# Swaps in an antibody Fv facing a YozE SAM-like domain

An arginine projected from a loop in the middle of the modelled binding site. It belonged to the target, a YozE SAM-like domain-containing protein from Sphingomonadales, and the binder facing it was an antibody Fv. Nothing was measured in a lab: every structure was predicted, and every outcome was judged by computation.

Target sequence: MPDTNDPESYLRKREPFGRWLIAQRDRGDWVDDLANAARGDRTFPKDGDPEAVRAHLRAQQADGDVFQAVDDAETDWLSY

Starting design: VH: QITLKESGPTLVKPTQTLTLTCTFSGFSLSLLGGMISWIRQPPGKALEWLASIHWNDQKFYNPSLKSRLTVTKDTSKNQVVLTMTNMDPVDTATYYCAREWQWGFDYWGQGTLVTVSS VL: DIQMTQSPSSLSTSVGDRVTITCRASQDISDYLAWYQQKPGKAPKLLIYDATSLASGVASRFSGSGSGTDFTFTISSLQPEDVATYFCQQGRSLSVTFGQGTKLEIK

The predicted pose of the binder on its target:
């Protein structure tokens, strides 16, 4: 859903979620840790959508807290 | 400062098993630490990837050598160990360990030459 | 496995010249390509990752381009310290592969 406070938000072509995520840094929240982990993982789905990332993390038996970081990241990715 | 160093025997006889240890510092092989890979280079020849190990203990092996390779880690010691069985003179090479980060190998050890000879 | 073929296998040129080395993948690897420099007796040094991104501390005369199967590495103005062997590497598949290398010399 476009951000109503930024009328141009729905015009931006979103890069794949995986590529957006691995570029995240210096946020000050746990998405930084997720992004760092992704940058260190050759098998991370760099061109994947949020569900591809979740499936990847499930296959790796990631801790449940990691999925909250994905939720937070997806919210920001959809809004930027 | 990120560093990696290979250690192990420099001379091995044919049919013996090679065991090499990569000791690293400046990062940990944890959620934020990524992957360590073993790569070899015969004298004057191309690099050949051997194996990789992820912090979550996933392991990846060069398919042509998979039956001869085992990679393990001890995260408490910042060590990764490669074992390669049934060594042959064609396996003479410099063996490197390297950190894999952002789909490239950004830090390499100095390498150790392993000679396989009678 | 994804095979990486470099061209040329060796190259001799003059200081100040533009150097171009190509790498071809046997199948689509998107932008999962890196370039390395290796001097005699030393470990490889990462120059380019993601096909086009310059690694930290690497001189701006080095660049990379391409995606898919055809990739180019360029030195805009050759310096004496650039004498080395250069390798490409794909990271798309679970098994990593390297090009056979290009030995660069000065005339």
């Amino acid at each position: 859903m476009p951000d109503t406070n930024d009328p141009e938000s729905y015009l931006r072509k979103r890069e794949p979620f995986g590529r957006w995520l691995i570029a995240q840094r210096d946020r000050g929240d746990w998405v930084d840790d997720l992004a760092n982990a992704a940058r260190g993982d050759r098998t991370f789905p760099k061109d994947g959508d949020p569900e591809a990332v979740r499936a990847h993390l499930r296959a790796q038996q990631a801790d449940g807290d990691v999925f909250q970081a994905v939720d937070d990241a997806e919210t920001d990715w959809l809004s930027y | 400062q990120i560093t990696l160093k290979e250690s192990g025997p420099t001379l091995v006889k044919p049919t013996q098993t090679l065991t090499l240890t990569c000791t690293f510092s400046g990062f940990s092989l944890s959620l934020l630490g990524g992957m360590i890979s073993w790569i070899r280079q015969p004298p004057g020849k191309a690099l050949e990837w051997l194996a990789s190990i992820h912090w979550n203990d996933q392991k990846f092996y060069n398919p042509s050598l998979k039956s001869r390779l085992t990679v393990t880690k001890d995260t408490s010691k910042n060590q990764v160990v490669l074992t390669m069985t049934n060594m042959d003179p064609v396996d003479t090479a410099t063996y490197y360990c390297a950190r894999e980060w952002q789909w490239g190998f950004d830090y390499w050890g100095q390498g150790t030459l392993v000679t396989v000879s009678s | 496995d994804i095979q990486m073929t470099q061209s040329p296998s060796s190259l001799s040129t003059s200081v100040g010249d533009r150097v171009t080395i190509t790498c071809r993948a046997s199948q689509d690897i998107s932008d999962y390509l890196a370039w390395y420099q290796q001097k005699p007796g030393k470990a490889p040094k990462l120059l380019i990752y993601d096909a086009t991104s310059l690694a930290s501390g690497v001189a701006s005369r080095f660049s990379g381009s391409g995606s898919g199967t055809d990739f180019t590495f360029t030195i805009s103005s050759l310096q004496p310290e650039d004498v080395a062997t250069y390798f490409c590497q794909q990271g798309r598949s679970l098994s990593v592969t390297f090009g056979q290398g290009t030995k660069l010399e000065i005339k």

Numbering is sequential along each chain and follows no antibody scheme. Binder residues are marked VH or VL, and all others belong to the target.

In the starting model, target Arg42 formed a salt bridge with VH Glu100 and hydrogen bonds with VH Ser52 and the backbone of VL Leu94. VH Trp103 lay against target Ile22, Arg42, Phe44 and Lys46. VL Asp31 and VL Asp50 both paired with Lys46, and the former also reached Arg19.

## Step 1: VH Gly34Ser, His54Phe and Phe60Tyr

With VH Gly34Ser, His54Phe and Phe60Tyr, the modelled interface deteriorated. In CDR-H2, VH Phe54 still rested on Asp41 and added Gly40, but lacked histidine's polar nitrogens. VH Tyr60 stayed on Thr43, and VH Ser34 only grazed Gly40, as glycine had. These small differences did not explain the decline, and the starting design was retained.

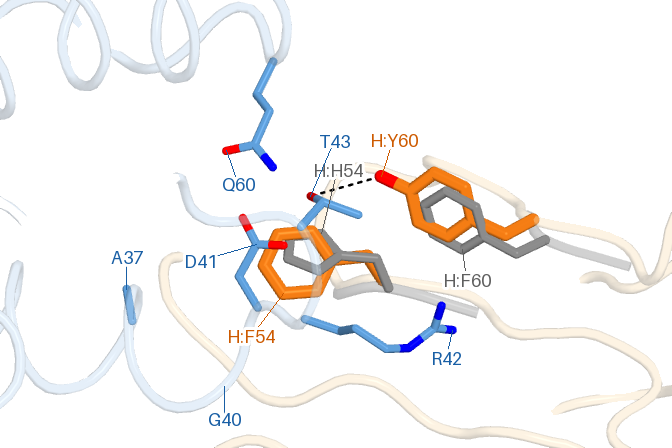
VH His54Phe and Phe60Tyr near target Gly40, Asp41 and Thr43, with old side chains gray, new ones orange and target residues blue. Each close-up shows one of several predicted models, with close polar atoms joined by dashes; the text follows the consensus of the predictions, so the two can differ.

## Step 2: VH Gln102His

VH Gln102His was favored by the calculation and carried forward. Like glutamine, this CDR-H3 histidine lay against Arg39 and shared a backbone-to-backbone hydrogen bond with it. Elsewhere, VH His54 gained hydrogen bonds to Asp41 and Gln60, and VH Leu32 met Ala37. VH Gln58 lost its bond to Gln60, and VH Trp101 left Arg39 and Gly40. The ring may have helped by shifting how the loops sat.

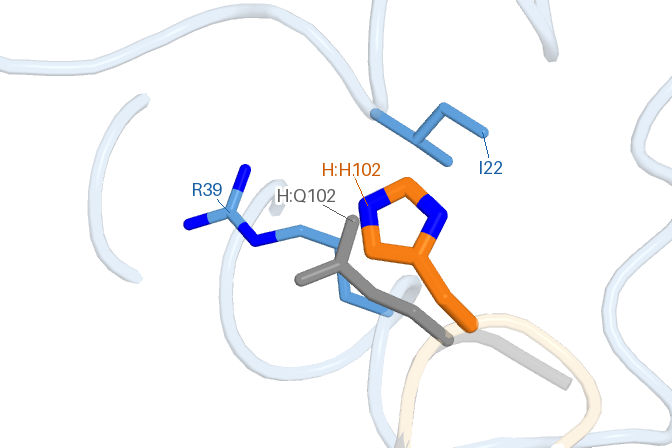
VH Gln102His beside target Ile22 and Arg39.

## Step 3: VH Glu100Asp and VL Asp50Asn

VH Glu100Asp with VL Asp50Asn made no appreciable difference, and neither was adopted here. The shorter VH acid kept its salt bridge to Arg42 but no longer packed against it. VL Asn50 replaced a salt bridge to Lys46 with a hydrogen bond, suggesting that a neutral partner sufficed there.

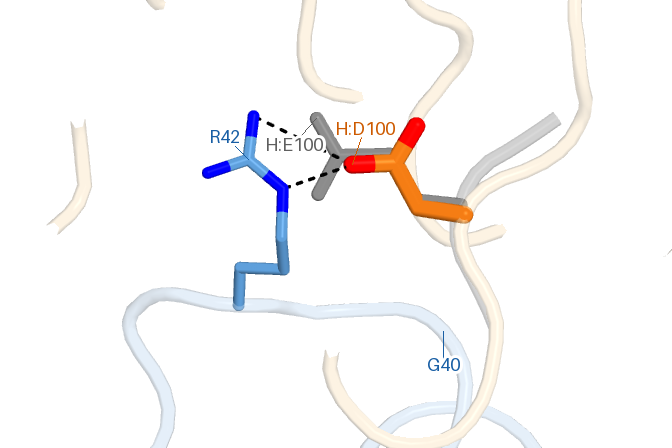
VH Glu100Asp beside target Gly40 and Arg42.

## Step 4: VH His54Leu, VH Glu100Asp and VL Arg92Lys

After VH His54Leu, VH Glu100Asp and VL Arg92Lys, the modelled interface improved, and all three entered the best design so far. VH Leu54 gave up hydrogen bonds to Asp41 and Gln60 but stayed against Asp41, while neighboring VH Trp55 settled onto Gln60 and Ala62. VH Asp100 held the Arg42 salt bridge, and VL position 92 made no lasting contact in either form. Leucine may have made room for the tryptophan, though its effect was not isolated.

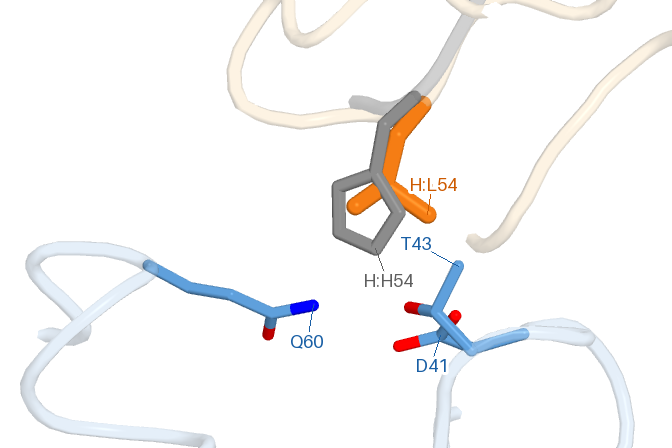
VH His54Leu among target Asp41, Thr43 and Gln60.

## Step 5: VH His102Trp, VH Trp103Asp and VL Ser93Asp

VH His102Trp, VH Trp103Asp and VL Ser93Asp were strongly disfavored as a set and dropped. VH Trp103 had covered Ile22, Arg42, Phe44 and Lys46, whereas aspartate only brushed the two basic residues. VH Trp102 kept histidine's contacts and added Ala23, and VL position 93 remained at the fringe of Arg42. Losing the broad indole surface at VH 103 was the likeliest cost, despite the positive charges near the new acid.

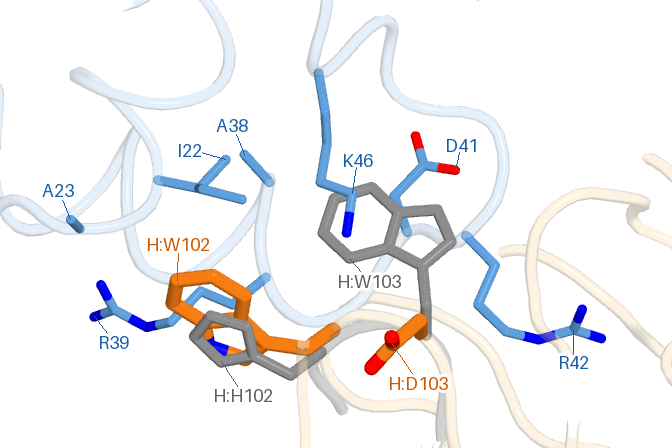
VH His102Trp and Trp103Asp with target Ile22, Ala23, Arg39, Arg42 and Lys46.

## Step 6: VH Gln58Glu

VH Gln58Glu left the prediction essentially level and was not kept. Amide and acid alike only skimmed Gln60, so the added charge in CDR-H2 probably had little to act on.

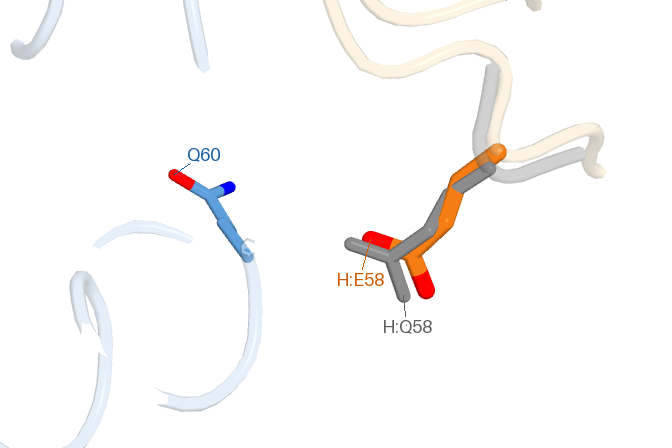
VH Gln58Glu beside target Gln60.

## Step 7: VH Leu32Ile, Trp103Arg and Phe105Leu

With VH Leu32Ile, Trp103Arg and Phe105Leu, the modelled interface deteriorated sharply, and the set was discarded. VH Arg103 hydrogen-bonded to the backbones of Arg42 and Phe44 but lost tryptophan's packing against Ile22, Phe44 and Lys46. VH Ile32 preserved contact with Ala37 and Val66, while VH Leu105 lost a faint touch on Arg42. Polar bonds apparently could not replace aromatic packing, and a cation may have suited this basic patch poorly.

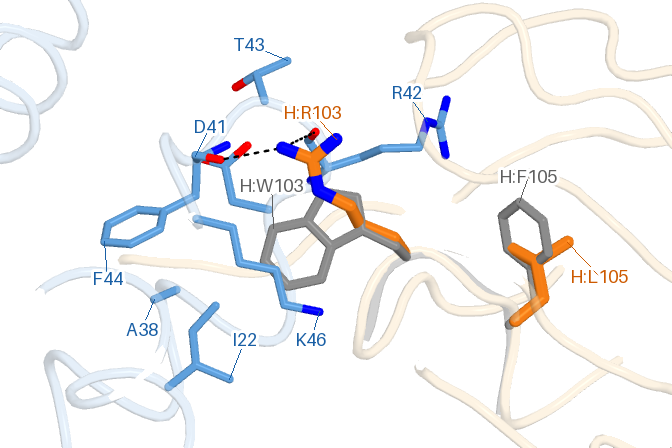
VH Trp103Arg and Phe105Leu with target Ile22, Arg42, Phe44 and Lys46.

## Step 8: VH Ser37Gly, VH His102Pro and VL Leu94Phe

VH Ser37Gly, VH His102Pro and VL Leu94Phe were heavily disfavored together and left behind. No reliable placement on the target emerged, so the new contacts were unknown. Previously, VH Ser37 and the VL Leu94 backbone had bonded to Arg42, and the VH His102 backbone to Arg39. Proline lacks an amide hydrogen and restricts loop shape, which could have broken the Arg39 pairing. The other swaps may have disturbed the space around Arg42.

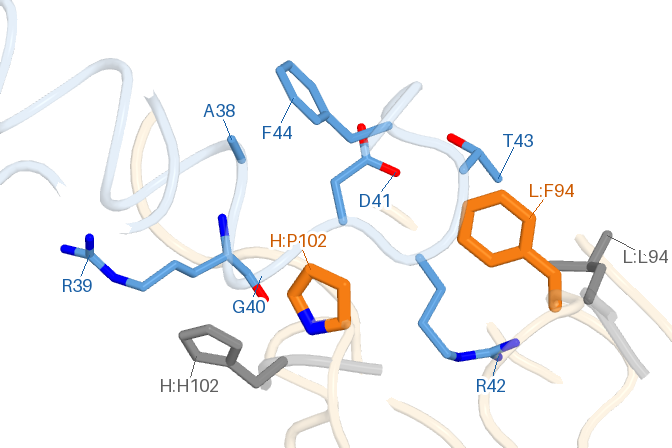
VH His102Pro and VL Leu94Phe, laid onto the earlier design's pose, near target Arg39, Arg42 and Thr43.

## Step 9: VH Phe105Leu and VL Asp50Ala

VH Phe105Leu with VL Asp50Ala came out about even with the best design so far, which stayed in place. Alanine removed a salt bridge to Lys46, and leucine removed a marginal Arg42 contact. New contacts, including a hydrogen bond from VL Ser30 to Arg19, may have compensated. The result also made VH Phe105Leu an unlikely main cause of the decline in step 7.

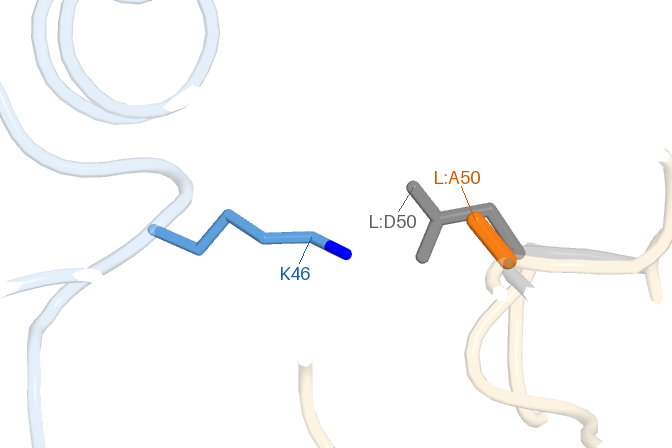
VL Asp50Ala beside target Lys46.

## Step 10: VH Gly34Ala and Ile36Val

VH Gly34Ala and Ile36Val improved the modelled interface, and both were kept. Neither new CDR-H1 residue touched the target consistently, although the glycine had grazed Gly40. A backbone hydrogen bond between VH Met35 and Gly40 gave way to one between VH Gly33 and Asp41. VH Trp55 also gained a bond to Gln60, and VH Trp101 returned to Arg39. The benefit seemed indirect, perhaps through a change in loop shape.

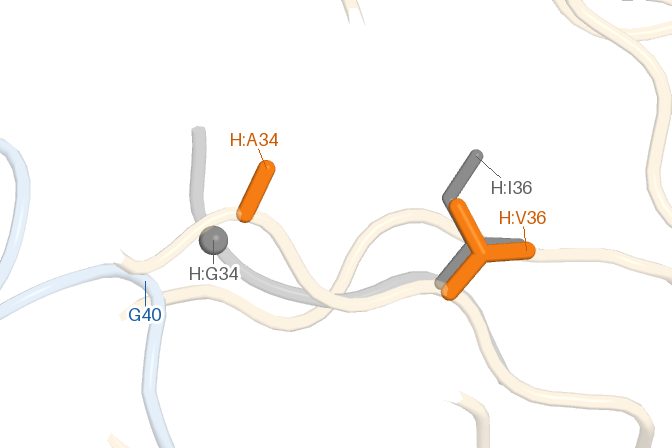
VH Gly34Ala and Ile36Val near target Gly40.

## Step 11: VH Ala34Leu and Leu54His

The pair VH Ala34Leu and Leu54His was disfavored by the calculation and set aside. VH His54 traded leucine's packing on Asp41 for hydrogen bonds to Asp41 and Gln60, while VH Trp55 and VH Asn56 both lost hold of Gln60. The bulkier VH Leu34 made only glancing contact with Asn36 and Gly40. Histidine may have displaced more useful neighbors from Gln60, consistent with step 4.

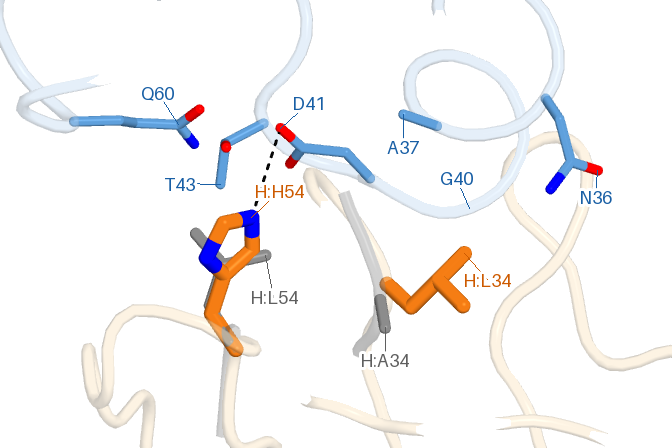
VH Leu54His and Ala34Leu with target Asn36, Gly40, Asp41 and Gln60.

## Step 12: VH Met35Glu and Trp55Thr

Under VH Met35Glu and Trp55Thr, the modelled interface deteriorated severely, so neither was retained. Methionine had lain across Asp41 and Arg42, but glutamate scarcely reached Gly40 and Asp41, whose like charge may have repelled it. The small VH Thr55 lost all of tryptophan's contacts with Gln60 and Ala62. Either loss could have driven the result.

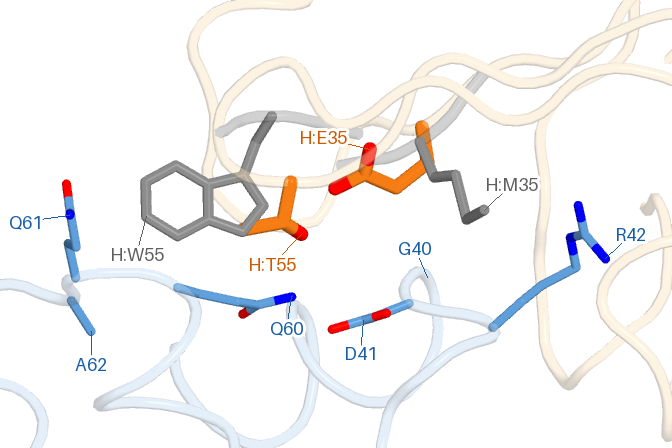
VH Met35Glu and Trp55Thr with target Asp41, Arg42, Gln60 and Ala62.

## Step 13: VH Leu31Thr and Leu54Tyr

VH Leu31Thr with Leu54Tyr was strongly disfavored and went no further. VH position 31 had no stable target contact before or after. VH Tyr54 packed against and hydrogen-bonded to both Asp41 and Gln60, where leucine had only rested on Asp41. However, Asp41 lost its contacts with VH Gly33 and VH Met35, and Gln60 lost its bond to VH Trp55. The large ring seemed to make its contacts at its neighbors' expense.

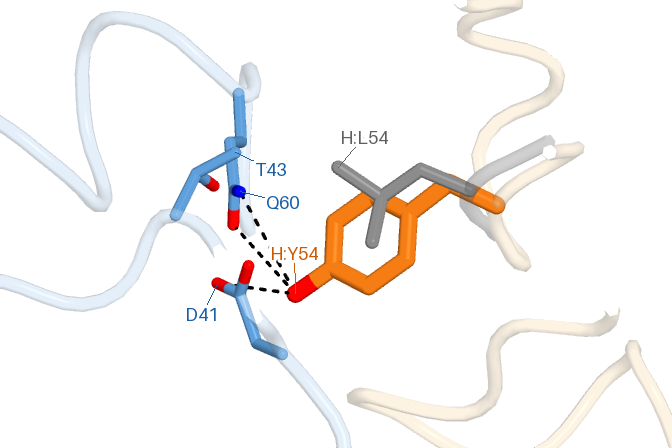
VH Leu54Tyr among target Asp41, Thr43 and Gln60.

## Step 14: VH Leu32Val, VH Trp103Glu and VL Leu94Trp

VH Leu32Val, VH Trp103Glu and VL Leu94Trp brought a steep deterioration in the modelled interface and were rejected. The complex was too uncertain for contacts to be read. Replacing the VH 103 indole with a charged group was again a plausible cause. Added bulk at VL 94, beside Arg42, or a shorter reach from VH 32 to Ala37 could also have contributed.

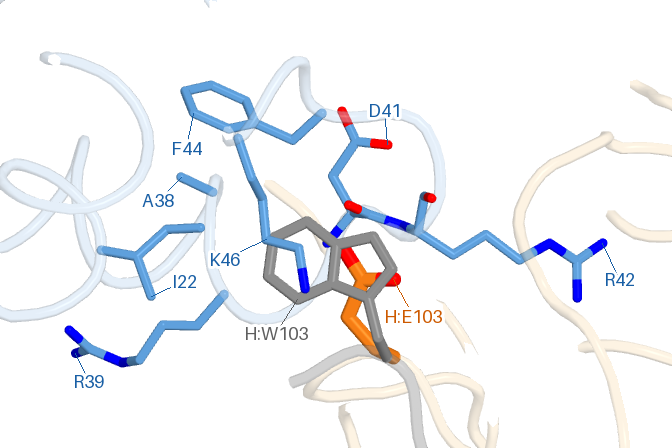
VH Trp103Glu with target Ile22, Arg42, Phe44 and Lys46.

## Step 15: VH Ser37Lys and Asp100Asn

Given VH Ser37Lys and Asp100Asn, the calculation heavily disfavored the variant, which was dropped. It found no dependable binding arrangement. VH Asp100 had formed the salt bridge to Arg42, with VH Ser37 just within reach of the same arginine. Neutralizing the acid while adding a long, positive lysine probably made this pocket inhospitable to it.

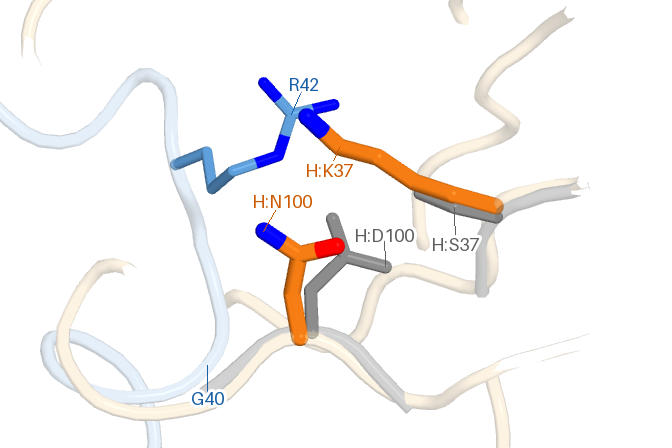
VH Asp100Asn and Ser37Lys, laid onto the earlier design's pose, near target Gly40 and Arg42.

## Step 16: VH Met35Trp, Trp101Glu and Trp103Lys

With VH Met35Trp, Trp101Glu and Trp103Lys, the modelled interface deteriorated greatly, and none was carried on. The Fv could not be placed with confidence. All three original side chains had supplied packing: VH Met35 on Asp41 and Arg42, VH Trp101 on Arg39, and VH Trp103 around Ile22 and Phe44. A bulkier ring and two charged groups presumably fitted these surfaces poorly, though their effects could not be separated.

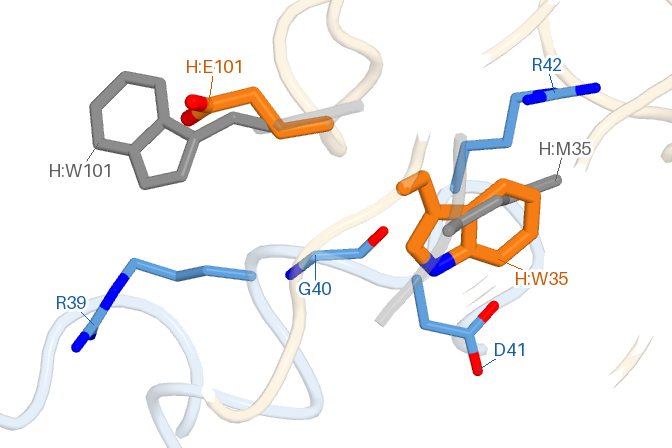
VH Met35Trp and Trp101Glu with target Arg39, Gly40, Asp41 and Arg42.

## Step 17: VH Leu31Thr and Phe60Tyr

VH Leu31Thr and Phe60Tyr were roughly neutral together and were not adopted. VH Thr31, like leucine, had no persistent target contact, and VH Tyr60 lay on Thr43 as phenylalanine had. This tolerance pointed to VH Leu54Tyr as the likely problem in step 13 and, less directly, away from VH Phe60Tyr in step 1.

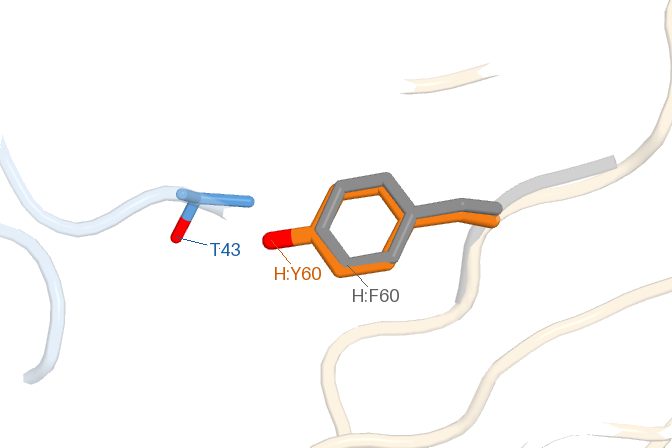
VH Phe60Tyr beside target Thr43.

## Step 18: VH Asp100Gln, VL Asp31Gln and VL Asp50Tyr

The combination of VH Asp100Gln, VL Asp31Gln and VL Asp50Tyr was disfavored by a wide margin and discarded. It yielded no trustworthy pose. The swaps removed the acids that had paired with Arg42, Arg19 and Lys46. Because the charge at VL 50 had seemed dispensable in steps 3 and 9, the other two losses were likelier causes, although tyrosine's bulk could not be excluded.

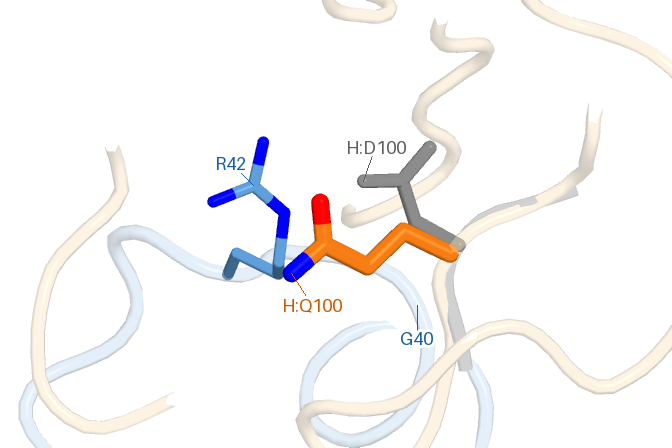
VH Asp100Gln, laid onto the earlier design's pose, near target Gly40 and Arg42.

## The resulting design

The best design overall came from step 10. It carried VH Gly34Ala, Ile36Val, His54Leu, Glu100Asp and Gln102His, plus VL Arg92Lys. Its interface was confidently predicted and was strongly favored over that of the start.

Final design: VH: QITLKESGPTLVKPTQTLTLTCTFSGFSLSLLGAMVSWIRQPPGKALEWLASILWNDQKFYNPSLKSRLTVTKDTSKNQVVLTMTNMDPVDTATYYCARDWHWGFDYWGQGTLVTVSS VL: DIQMTQSPSSLSTSVGDRVTITCRASQDISDYLAWYQQKPGKAPKLLIYDATSLASGVASRFSGSGSGTDFTFTISSLQPEDVATYFCQQGKSLSVTFGQGTKLEIK

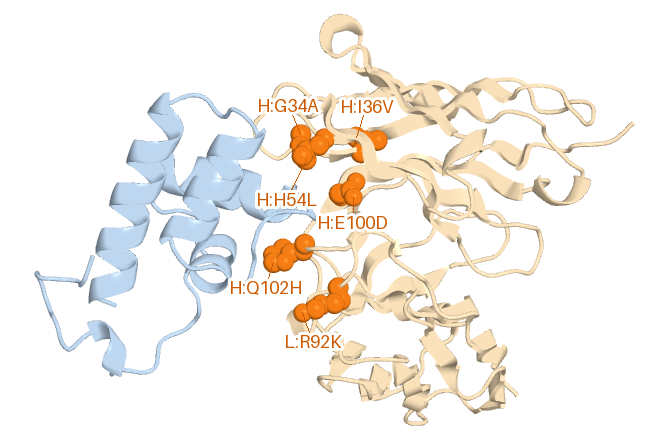
The whole final complex, with the target pale blue, the binder pale orange and side chains that differ from the start as orange spheres.

## What this target asked of a binder

The predictions favored enclosing target Arg42 with an acid at VH 100, either aspartate or glutamate, hydrogen bonds from VH Ser52 and the VL Leu94 backbone, and packing from VH Met35 and VL Val96. They favored tryptophan at VH 103, spanning Ile22, Arg42, Phe44 and Lys46. Every variant with a charged residue there fared far worse, though each carried other swaps.

Around that core, the preferred design had histidine at VH 102, pairing its backbone with Arg39, and a small alanine at VH 34. Leucine at VH 54 rested on Asp41 while VH Trp55 covered Gln60 and Ala62. VL Asp31 paired with Arg19 and Lys46, whereas VL 50 and VH 31, 58, 60 and 105 each tolerated some change.

Mostly on the evidence of combined swaps, the predictions argued against rings at VH 54, proline at VH 102, loss of the acid facing Arg42, and replacing broad packing side chains with small or charged ones, even where new hydrogen bonds formed.